# Reshaping a nanobody's interface with Atg8C

The starting design is a 124-residue nanobody that sits with all three CDR loops against autophagy-related protein 8 C (Atg8C) from Monocercomonoides exilis.

Target sequence: MGKESAFKSKMSFEARKNEVDKIRRKYPDRIPIICEKSEKSAIPEMSQKKFLVQESITVGEFLTIIRKNIKLNASESIFLFVDNTIPSTGSPLSVVYEDYKSKHPKDDGFLYLTYAGEATFGNL

Starting nanobody: QVQLQESGGGLVQAGGSLRLSCATSTHLSRRMVYAWFRQAPGKEREFVAVLDLSVDSTDYANSVKNRFTISRDNAKNTVYLQMNSLKPEDTAVYYCAATGVIGWEYRPENFLNWGQGTQVTVSS

The two are predicted to dock like this:
Amino acid sequence: MGKESAFKSKMSFEARKNEVDKIRRKYPDRIPIICEKSEKSAIPEMSQKKFLVQESITVGEFLTIIRKNIKLNASESIFLFVDNTIPSTGSPLSVVYEDYKSKHPKDDGFLYLTYAGEATFGNL
Amino acid sequence: QVQLQESGGGLVQAGGSLRLSCATSTHLSRRMVYAWFRQAPGKEREFVAVLDLSVDSTDYANSVKNRFTISRDNAKNTVYLQMNSLKPEDTAVYYCAATGVIGWEYRPENFLNWGQGTQVTVSS
């Protein structure tokens, strides 16, 4: 498994797993998220990576939070990725999370998301 | 989108007390986090207190711990901030905010809904 997350490189698996387990016990209806900038993107990096999101929040609503965190102009495009795939903006993050966990049964329990600006798309 | 309206600000002598109110346009939701932030002239908006209704927990900035108390009245759809032992350093505009998304830190960028603010001035 290659390292794609800076968060994973800075924090041991046991520490990450324990953190998720504690949070999920206290907040069973919230989704623990790590959201990081794509390494290829020139878009500003958020000062925070960890989020707890109410299960009914959609991908589109979460994108609004990301835009506020990086203070992106309305005319600038941002894209959110899960496993290099763009989820539907109308999808609840709970649906995205359950799908992610089914594909990563041995991971720490965080939902890992990546964001990137339009220029990254153009280099594909 | 929930609307928030603060009231109860004003001028008070050091050592005095004030209670701020934040009326919400909807029922207080178990799925939401309600918080108070403040902003003094020339400073960034800073966290003061938070109420998480899903677990009925509260937390406070160290600078206000044991002096300020966040509470609510569900029948009135109102969140309160009781401020005791006020100091000149507490002078600021106080904002009520709400969100379904939080980071591990209580950052203003994670709050989607804000009131207009109410001025608190503490004279020496």
């Amino acid at each position: 498994m290659g390292k794609e997350s800076a968060f994973k490189s800075k924090m041991s698996f046991e520490a990450r797993k324990n953190e998720v387990d504690k949070i999920r016990r206290k907040y069973p209806d919230r989704i623990p998220i790590i959201c990081e900038k794509s390494e290829k993107s020139a878009i500003p990096e958020m000062s925070q990576k960890k989020f707890l999101v109410q299960e009914s929040i959609t991908v589109g609503e979460f994108l609004t939070i990301i835009r506020k965190n990086i203070k992106l102009n309305a005319s600038e495009s941002i894209f959110l990725f899960v496993d290099n795939t763009i989820p539907s903006t109308g999808s609840p993050l709970s649906v995205v999370y359950e799908d992610y966990k089914s594909k990563h049964p041995k991971d720490d329990g965080f939902l890992y998301l990546t964001y990137a600006g339009e220029a990254t798309f153009g280099n594909l | 989108q929930v609307q928030l309206q603060e009231s109860g600000g004003g001028l008070v002598q050091a050592g005095g007390s004030l209670r701020l109110s934040c009326a919400t346009s909807t029922h207080l939701s178990r799925r939401m986090v309600y918080a108070w932030f403040r902003q003094a002239p020339g400073k960034e908006r800073e966290f003061v207190a938070v109420l998480d209704l899903s677990v009925d927990s509260t937390d406070y900035a160290n600078s206000v711990k044991n002096r300020f108390t966040i509470s609510r009245d569900n029948a009135k759809n109102t969140v309160y901030l009781q401020m005791n032992s006020l100091k000149p350093e507490d002078t600021a505009v106080y904002y009520c905010a709400a969100t379904g998304v939080i980071g591990w830190e209580y950052r203003p960028e994670n709050f989607l809904n804000w009131g207009q603010g109410t001025q608190v001035t503490v004279s020496s």

Every structure here, and every verdict on binding, is computed rather than measured. Numbering is sequential along each chain, with no antibody scheme.

In CDR3, G100 and I102 pair backbone to backbone with target strand residues Q54 and L52. Binder V101, W104 and L112 supply packing, while residues 109 to 111 meet the target helix at K68 and N69. CDR2 engages target R30 through D52 and S54, and CDR1 reaches target Q54 and E55 through R31. Each round makes one swap in the best design so far, the incumbent.

## 1. N110M

What N110M does, basically, is leave predicted binding as it was. This CDR3 residue trades hydrogen bonds to target Q48 and N69 for packing against F51, apparently an even exchange. The starting design stays.

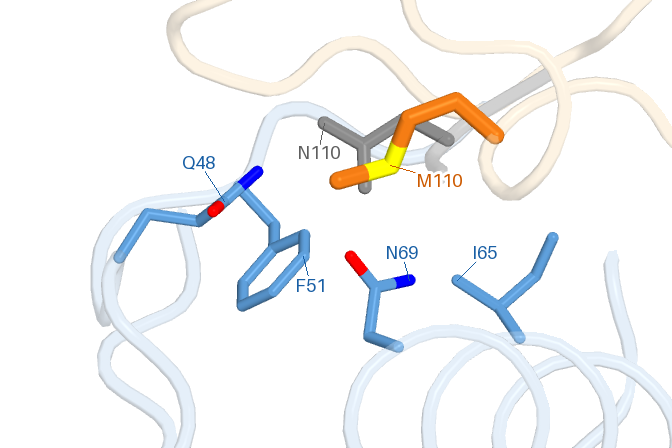
N110M, with the old side chain gray, the new one orange, and target Q48, F51, I65 and N69 blue. Dashes in these pictures mark polar contacts in a single prediction; some don't hold up in repeat predictions, and the text doesn't count them.

## 2. V55L

The affinity prediction for V55L shows no real departure from the incumbent. Either side chain lets CDR2 rest against target K26 and Y27, so leucine's extra carbon seems to find nothing new. Valine remains.

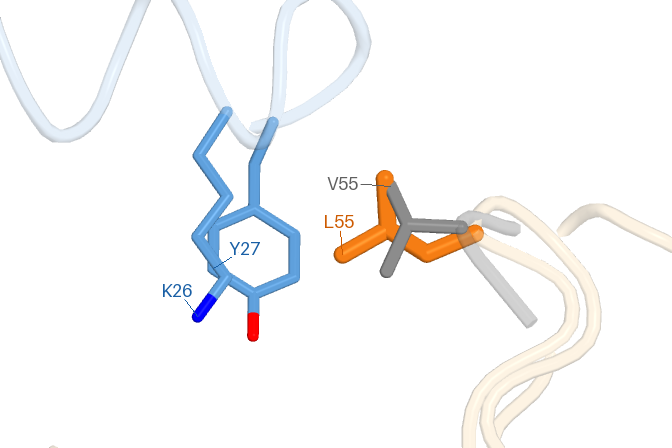
V55L beside target K26 and Y27.

## 3. G103R

Against the target, the G103R form is predicted to perform far worse than the incumbent, and is dropped. This CDR3 glycine only grazes target Q48, K50 and F51. The variant cannot be placed reliably, so crowding, or repulsion from target K50, is only a guess.

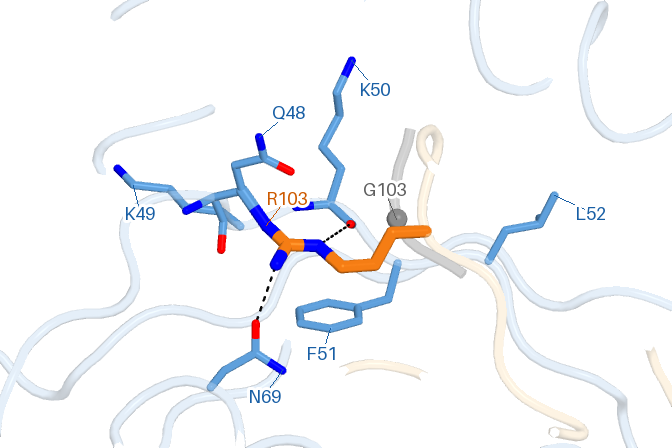
G103R among target Q48, K50, F51 and neighbours.

## 4. R31F

With R31F, computed binding comes out stronger than for the incumbent, and the swap is kept. The arginine packs against and hydrogen-bonds to target Q54 and salt-bridges to E55, whereas phenylalanine merely brushes Q54. The benefit probably lies next door in CDR1: binder R30 and M32 gain backbone hydrogen bonds to target Q54, and M32 now leans on target R30.

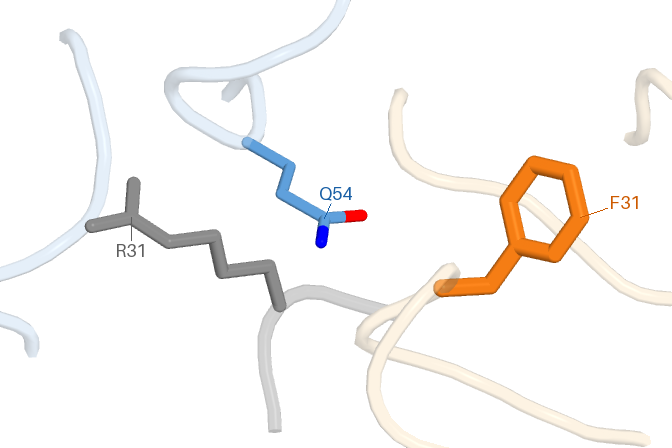
R31F near target Q54, with the old binder laid onto the new pose.

## 5. M32D

In silico, the M32D variant's affinity improves greatly, making it the new incumbent. Aspartate gives up methionine's contact with target V53 but keeps the packing against target R30 and Q54 and the backbone bond to Q54. It adds a salt bridge to target R30, which binder I102 now also touches. Placing a negative charge beside that arginine is the likely source of the gain.

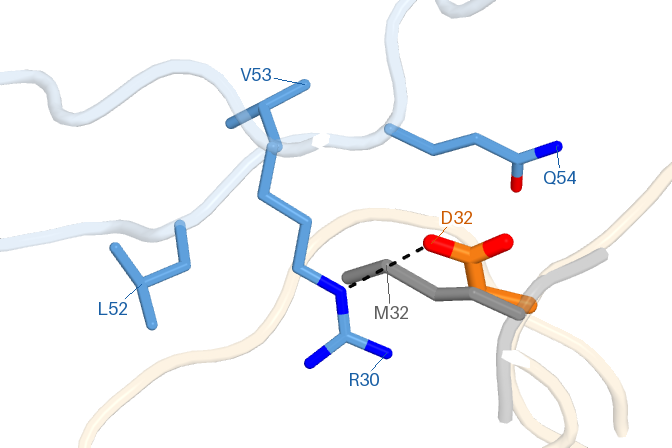
M32D with target R30, L52, V53 and Q54.

## 6. L112I

Next comes L112I, and predicted binding holds. In CDR3, leucine lies across target helix residues E61, T64 and I65. Isoleucine reaches only I65, and binder I102 loses its packing against target L52. The interface seems to tolerate this thinner contact, but leucine stays.

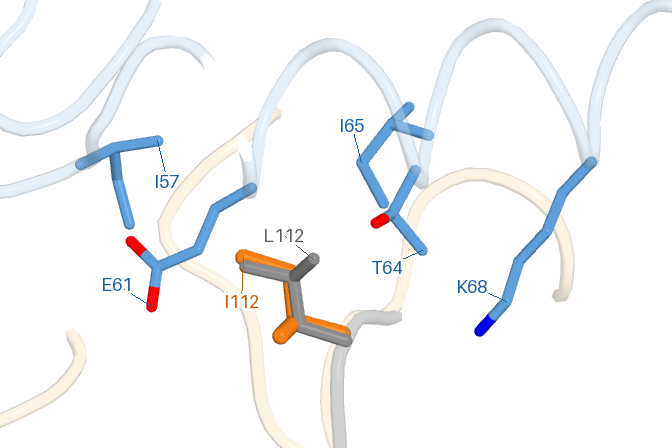
L112I beside target E61, T64, I65 and neighbours.

## 7. R30N

What R30N does is sharply reduce predicted binding, so the incumbent stands. The binder's own R30, in CDR1, salt-bridges to target E61. Short, neutral asparagine keeps the backbone bond to target Q54 but loses that bridge, probably the main cost. Binder V101 and I102 also shed packing.

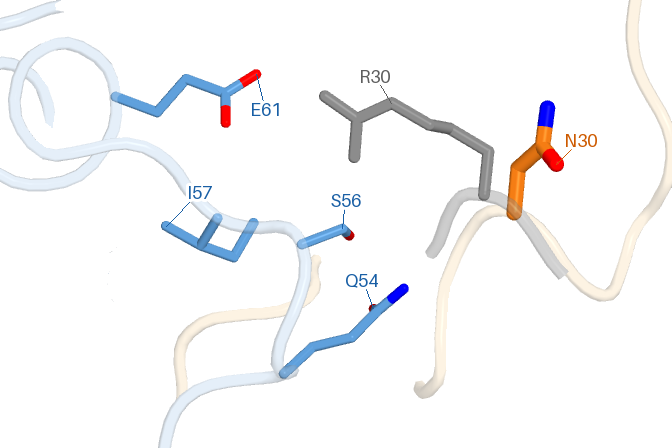
Binder R30N with target Q54, S56, I57 and E61.

## 8. S54A

For S54A, the affinity estimate is level with the incumbent's. Removing the hydroxyl costs CDR2 a hydrogen bond to target R30, leaving a glancing contact. Perhaps binder D32 and D52 already satisfy that arginine well enough. Serine is retained.

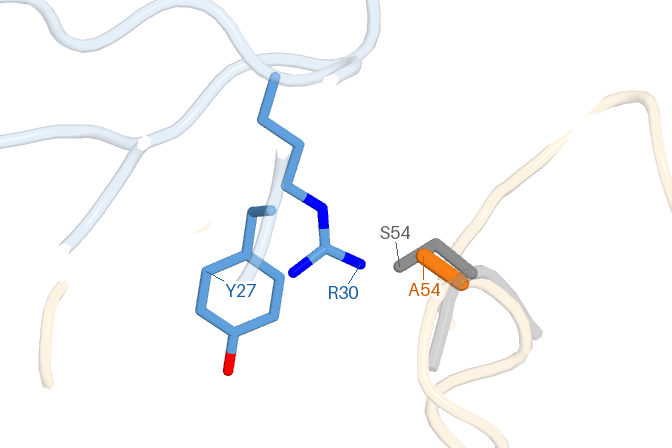
S54A near target Y27 and R30.

## 9. G100L

The G100L form performs far worse than the incumbent in the calculation, and is discarded. Leucine packs against target I57, but glycine's backbone pairing with target Q54 disappears. Binder R30 and D32 lose their backbone bonds to Q54 too, and the bridge to target E61 breaks. New contacts from binder W104 to target E19, P32 and F110 do not compensate. A side chain here seems to pry both loops off the strand.

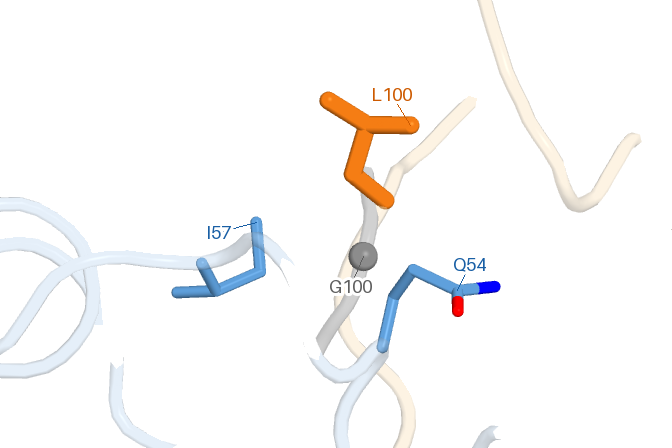
G100L beside target Q54 and I57.

## 10. N110M

With N110M, now made alongside R31F and M32D, modelled binding comes out stronger than for the incumbent, and the swap is adopted. Asparagine here bonds only to target N69, while methionine packs against both F51 and I65. Binder R107 and the E109 backbone take over bonding to N69, although binder V101 leaves target I57. Compared with round 1, there is less polar contact to surrender and more hydrophobic contact to gain, which may explain the different verdict.

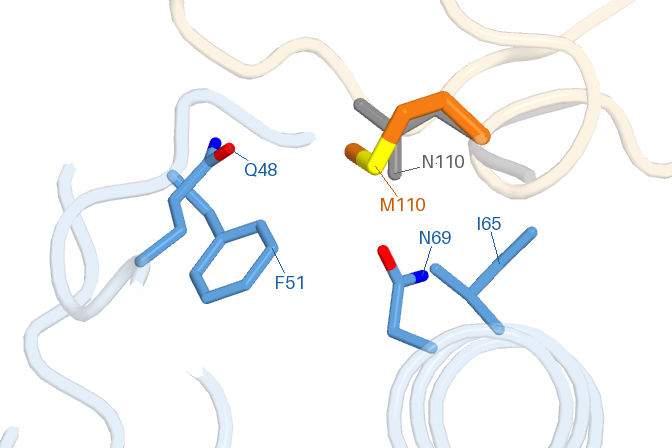
N110M among target Q48, F51, I65 and N69.

## 11. F31R

In silico, the F31R reversion's affinity falls far below the incumbent's, so phenylalanine stays. Arginine itself touches more, packing against target Q54 and making a backbone hydrogen bond to target R30, where phenylalanine only skims Q54 and I57. But binder S29 and R30 lose their backbone bonds to target Q54, and the bridge to target E61 goes. As in round 4, position 31 seems to act through how it seats its neighbours.

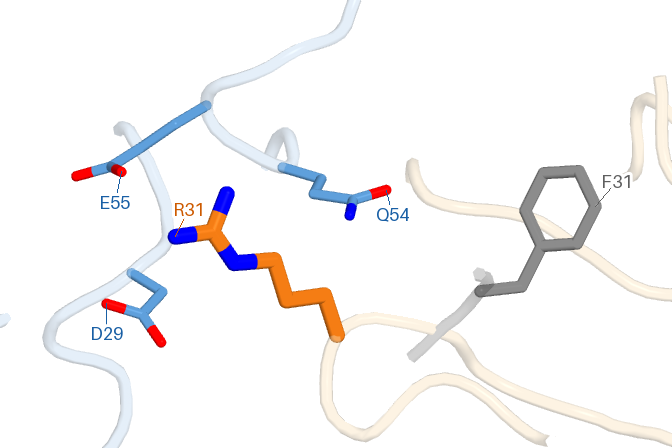
F31R near target D29, Q54 and E55, with the old binder laid onto the new pose.

## 12. G100E

This round's swap is G100E, and expected binding worsens severely. Glycine pairs with the backbone of target Q54, whereas the variant yields no trustworthy pose to inspect. Since both an oily and an acidic replacement fail, limited room or a need for glycine's backbone flexibility is plausible. Glycine remains.

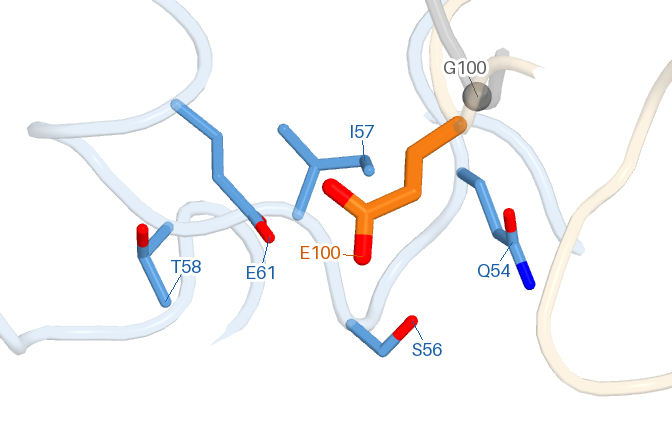
G100E near target Q54, I57 and E61, with the variant laid onto the earlier design's pose.

## 13. R107L

The effect of R107L is to reduce predicted binding, and it is set aside. In CDR3, arginine hydrogen-bonds to target N69; leucine cannot, and scarcely reaches Q48. Binder V101 also slips off target F51. This polar edge appears to suit a long hydrogen-bond donor.

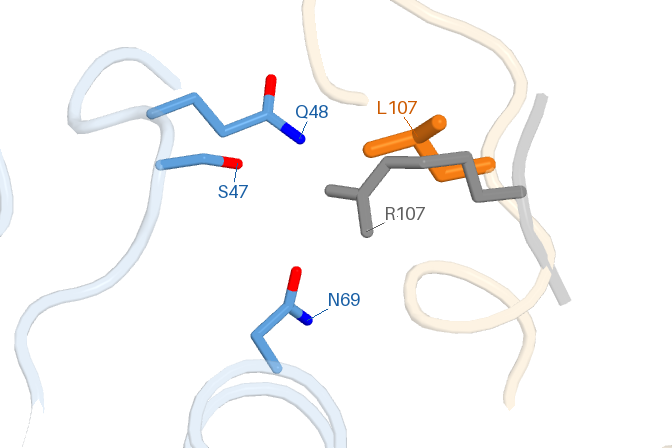
R107L with target S47, Q48 and N69.

## 14. R30K

The affinity prediction for R30K is a steep decline from the incumbent. Lysine preserves the charge and the backbone bond to target Q54, yet misses the salt bridge to E61. Binder S29 loses its bond to target Q54, and binder V101 trades target F51 for I57. Charge alone seems insufficient without arginine's reach and forked guanidinium group, and arginine stays.

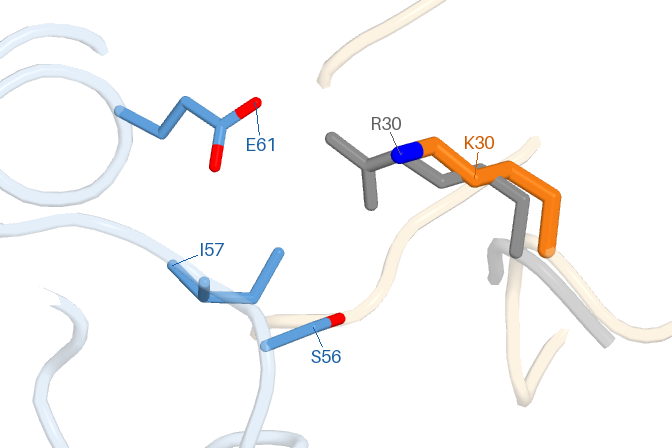
Binder R30K with target S56, I57 and E61.

## 15. W104P

Against the target, the W104P form is predicted to outperform the incumbent, and replaces it. This CDR3 tryptophan starts out against target I23, K50, F51 and L52, but by now packs only against K50. Proline lightly touches target Q48 and K50, so contacts do not explain the gain. Its ring might stiffen the loop in a useful shape.

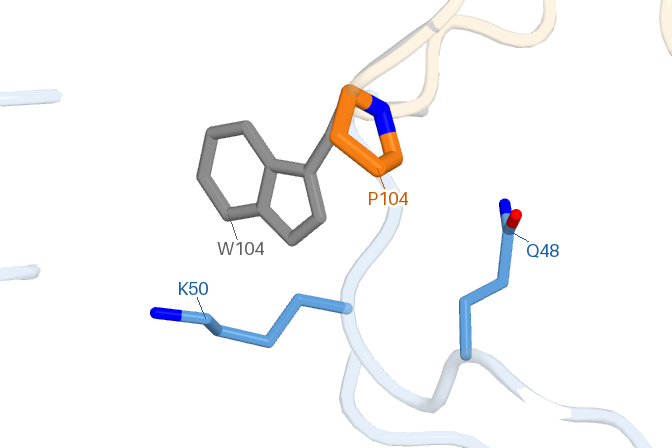
W104P beside target Q48 and K50.

## 16. R30W

With R30W, computed binding comes out much weaker than for the incumbent, and the swap is rejected. No dependable pose emerges, so the fate of the backbone bond to target Q54 is unknown. Tryptophan cannot salt-bridge to target E61, a likely handicap given the asparagine and lysine results.

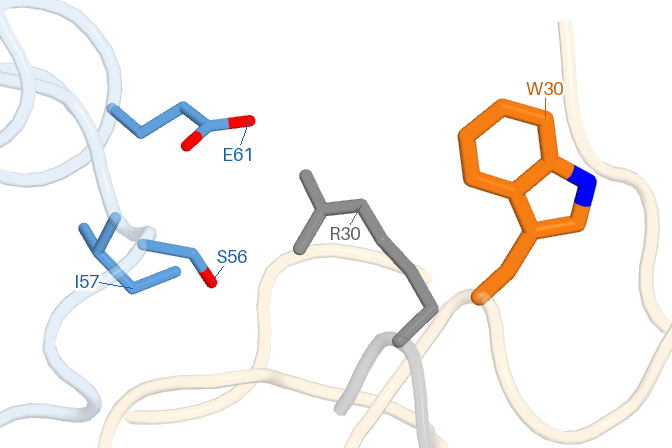
Binder R30W with target S56, I57 and E61.

## 17. D52E

In silico, the D52E variant's affinity declines relative to the incumbent, so CDR2 keeps aspartate. Both acids salt-bridge to target R30, but with glutamate, binder D32 no longer packs against that arginine. The extra methylene may disturb how the acids share their partner.

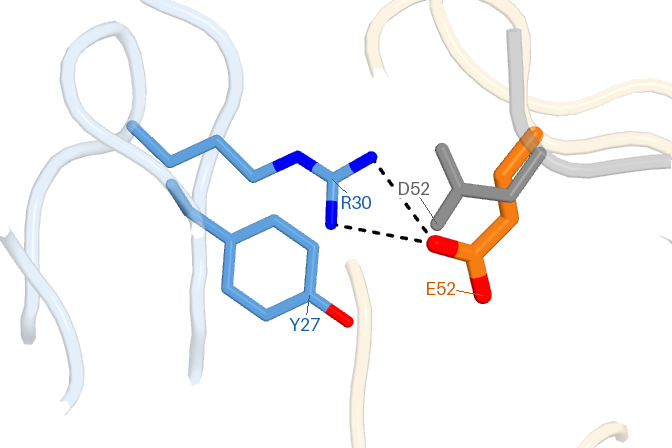
D52E near target Y27 and R30.

## 18. I102T

Here the swap is I102T, and predicted binding holds. Threonine keeps the backbone pairing with target L52 and adds a hydrogen bond to that backbone, but gives up packing against target R30 and L52. Binder V101 and M110 also lose touch with target F51 and I65, respectively. The polar gain apparently offsets the lost packing, and isoleucine stays.

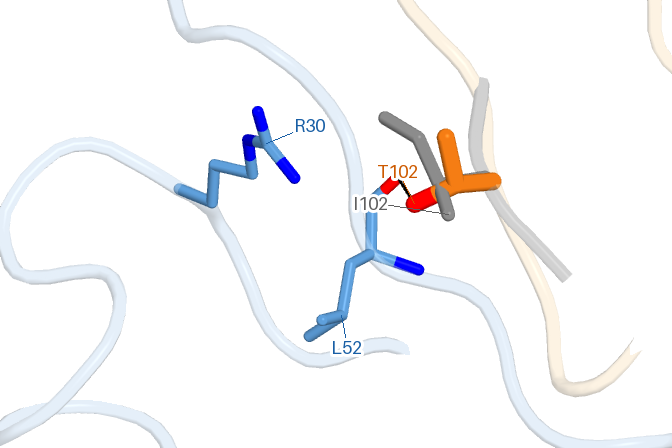
I102T with target R30 and L52.

## The resulting design and what Atg8C wants

The best design carries R31F, M32D, W104P and N110M. It is predicted to bind far better than the start, with a confidently modelled interface.

Final nanobody: QVQLQESGGGLVQAGGSLRLSCATSTHLSRFDVYAWFRQAPGKEREFVAVLDLSVDSTDYANSVKNRFTISRDNAKNTVYLQMNSLKPEDTAVYYCAATGVIGPEYRPEMFLNWGQGTQVTVSS

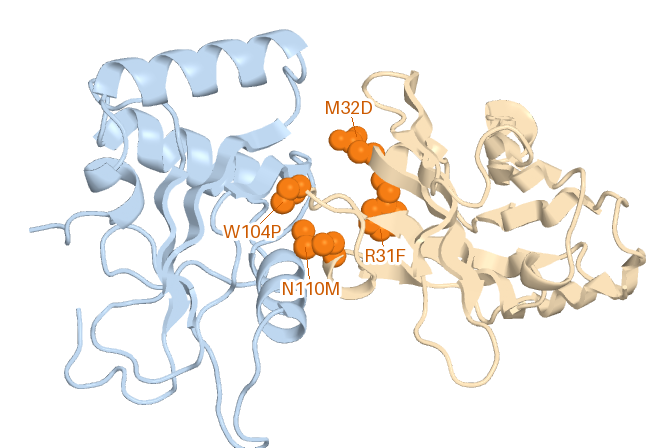
The whole final complex, with the target pale blue, the binder pale orange, and side chains that differ from the start as orange spheres.

The predictions favor a binder whose backbone lies close along the target strand, with G100 and CDR1 residues 29, 30 and 32 bonding to target Q54, and residue 102 to target L52. Around that they favor well-fitted charges: arginine at binder position 30 for target E61, and aspartates at 32 and 52 for target R30.

The target's hydrophobic surface around F51 and I65 suits binder V101, M110 and L112, though methionine helps only after the CDR1 swaps. The polar edge at target Q48 and N69 suits binder R107. Phenylalanine at 31 and proline at 104 are preferred despite little direct contact, while S54A, V55L, I102T and L112I make little predicted difference.

The predictions argue against adding bulk at binder glycines 100 and 103, lengthening D52, putting leucine at 107, restoring arginine at 31, or replacing binder R30, even with lysine.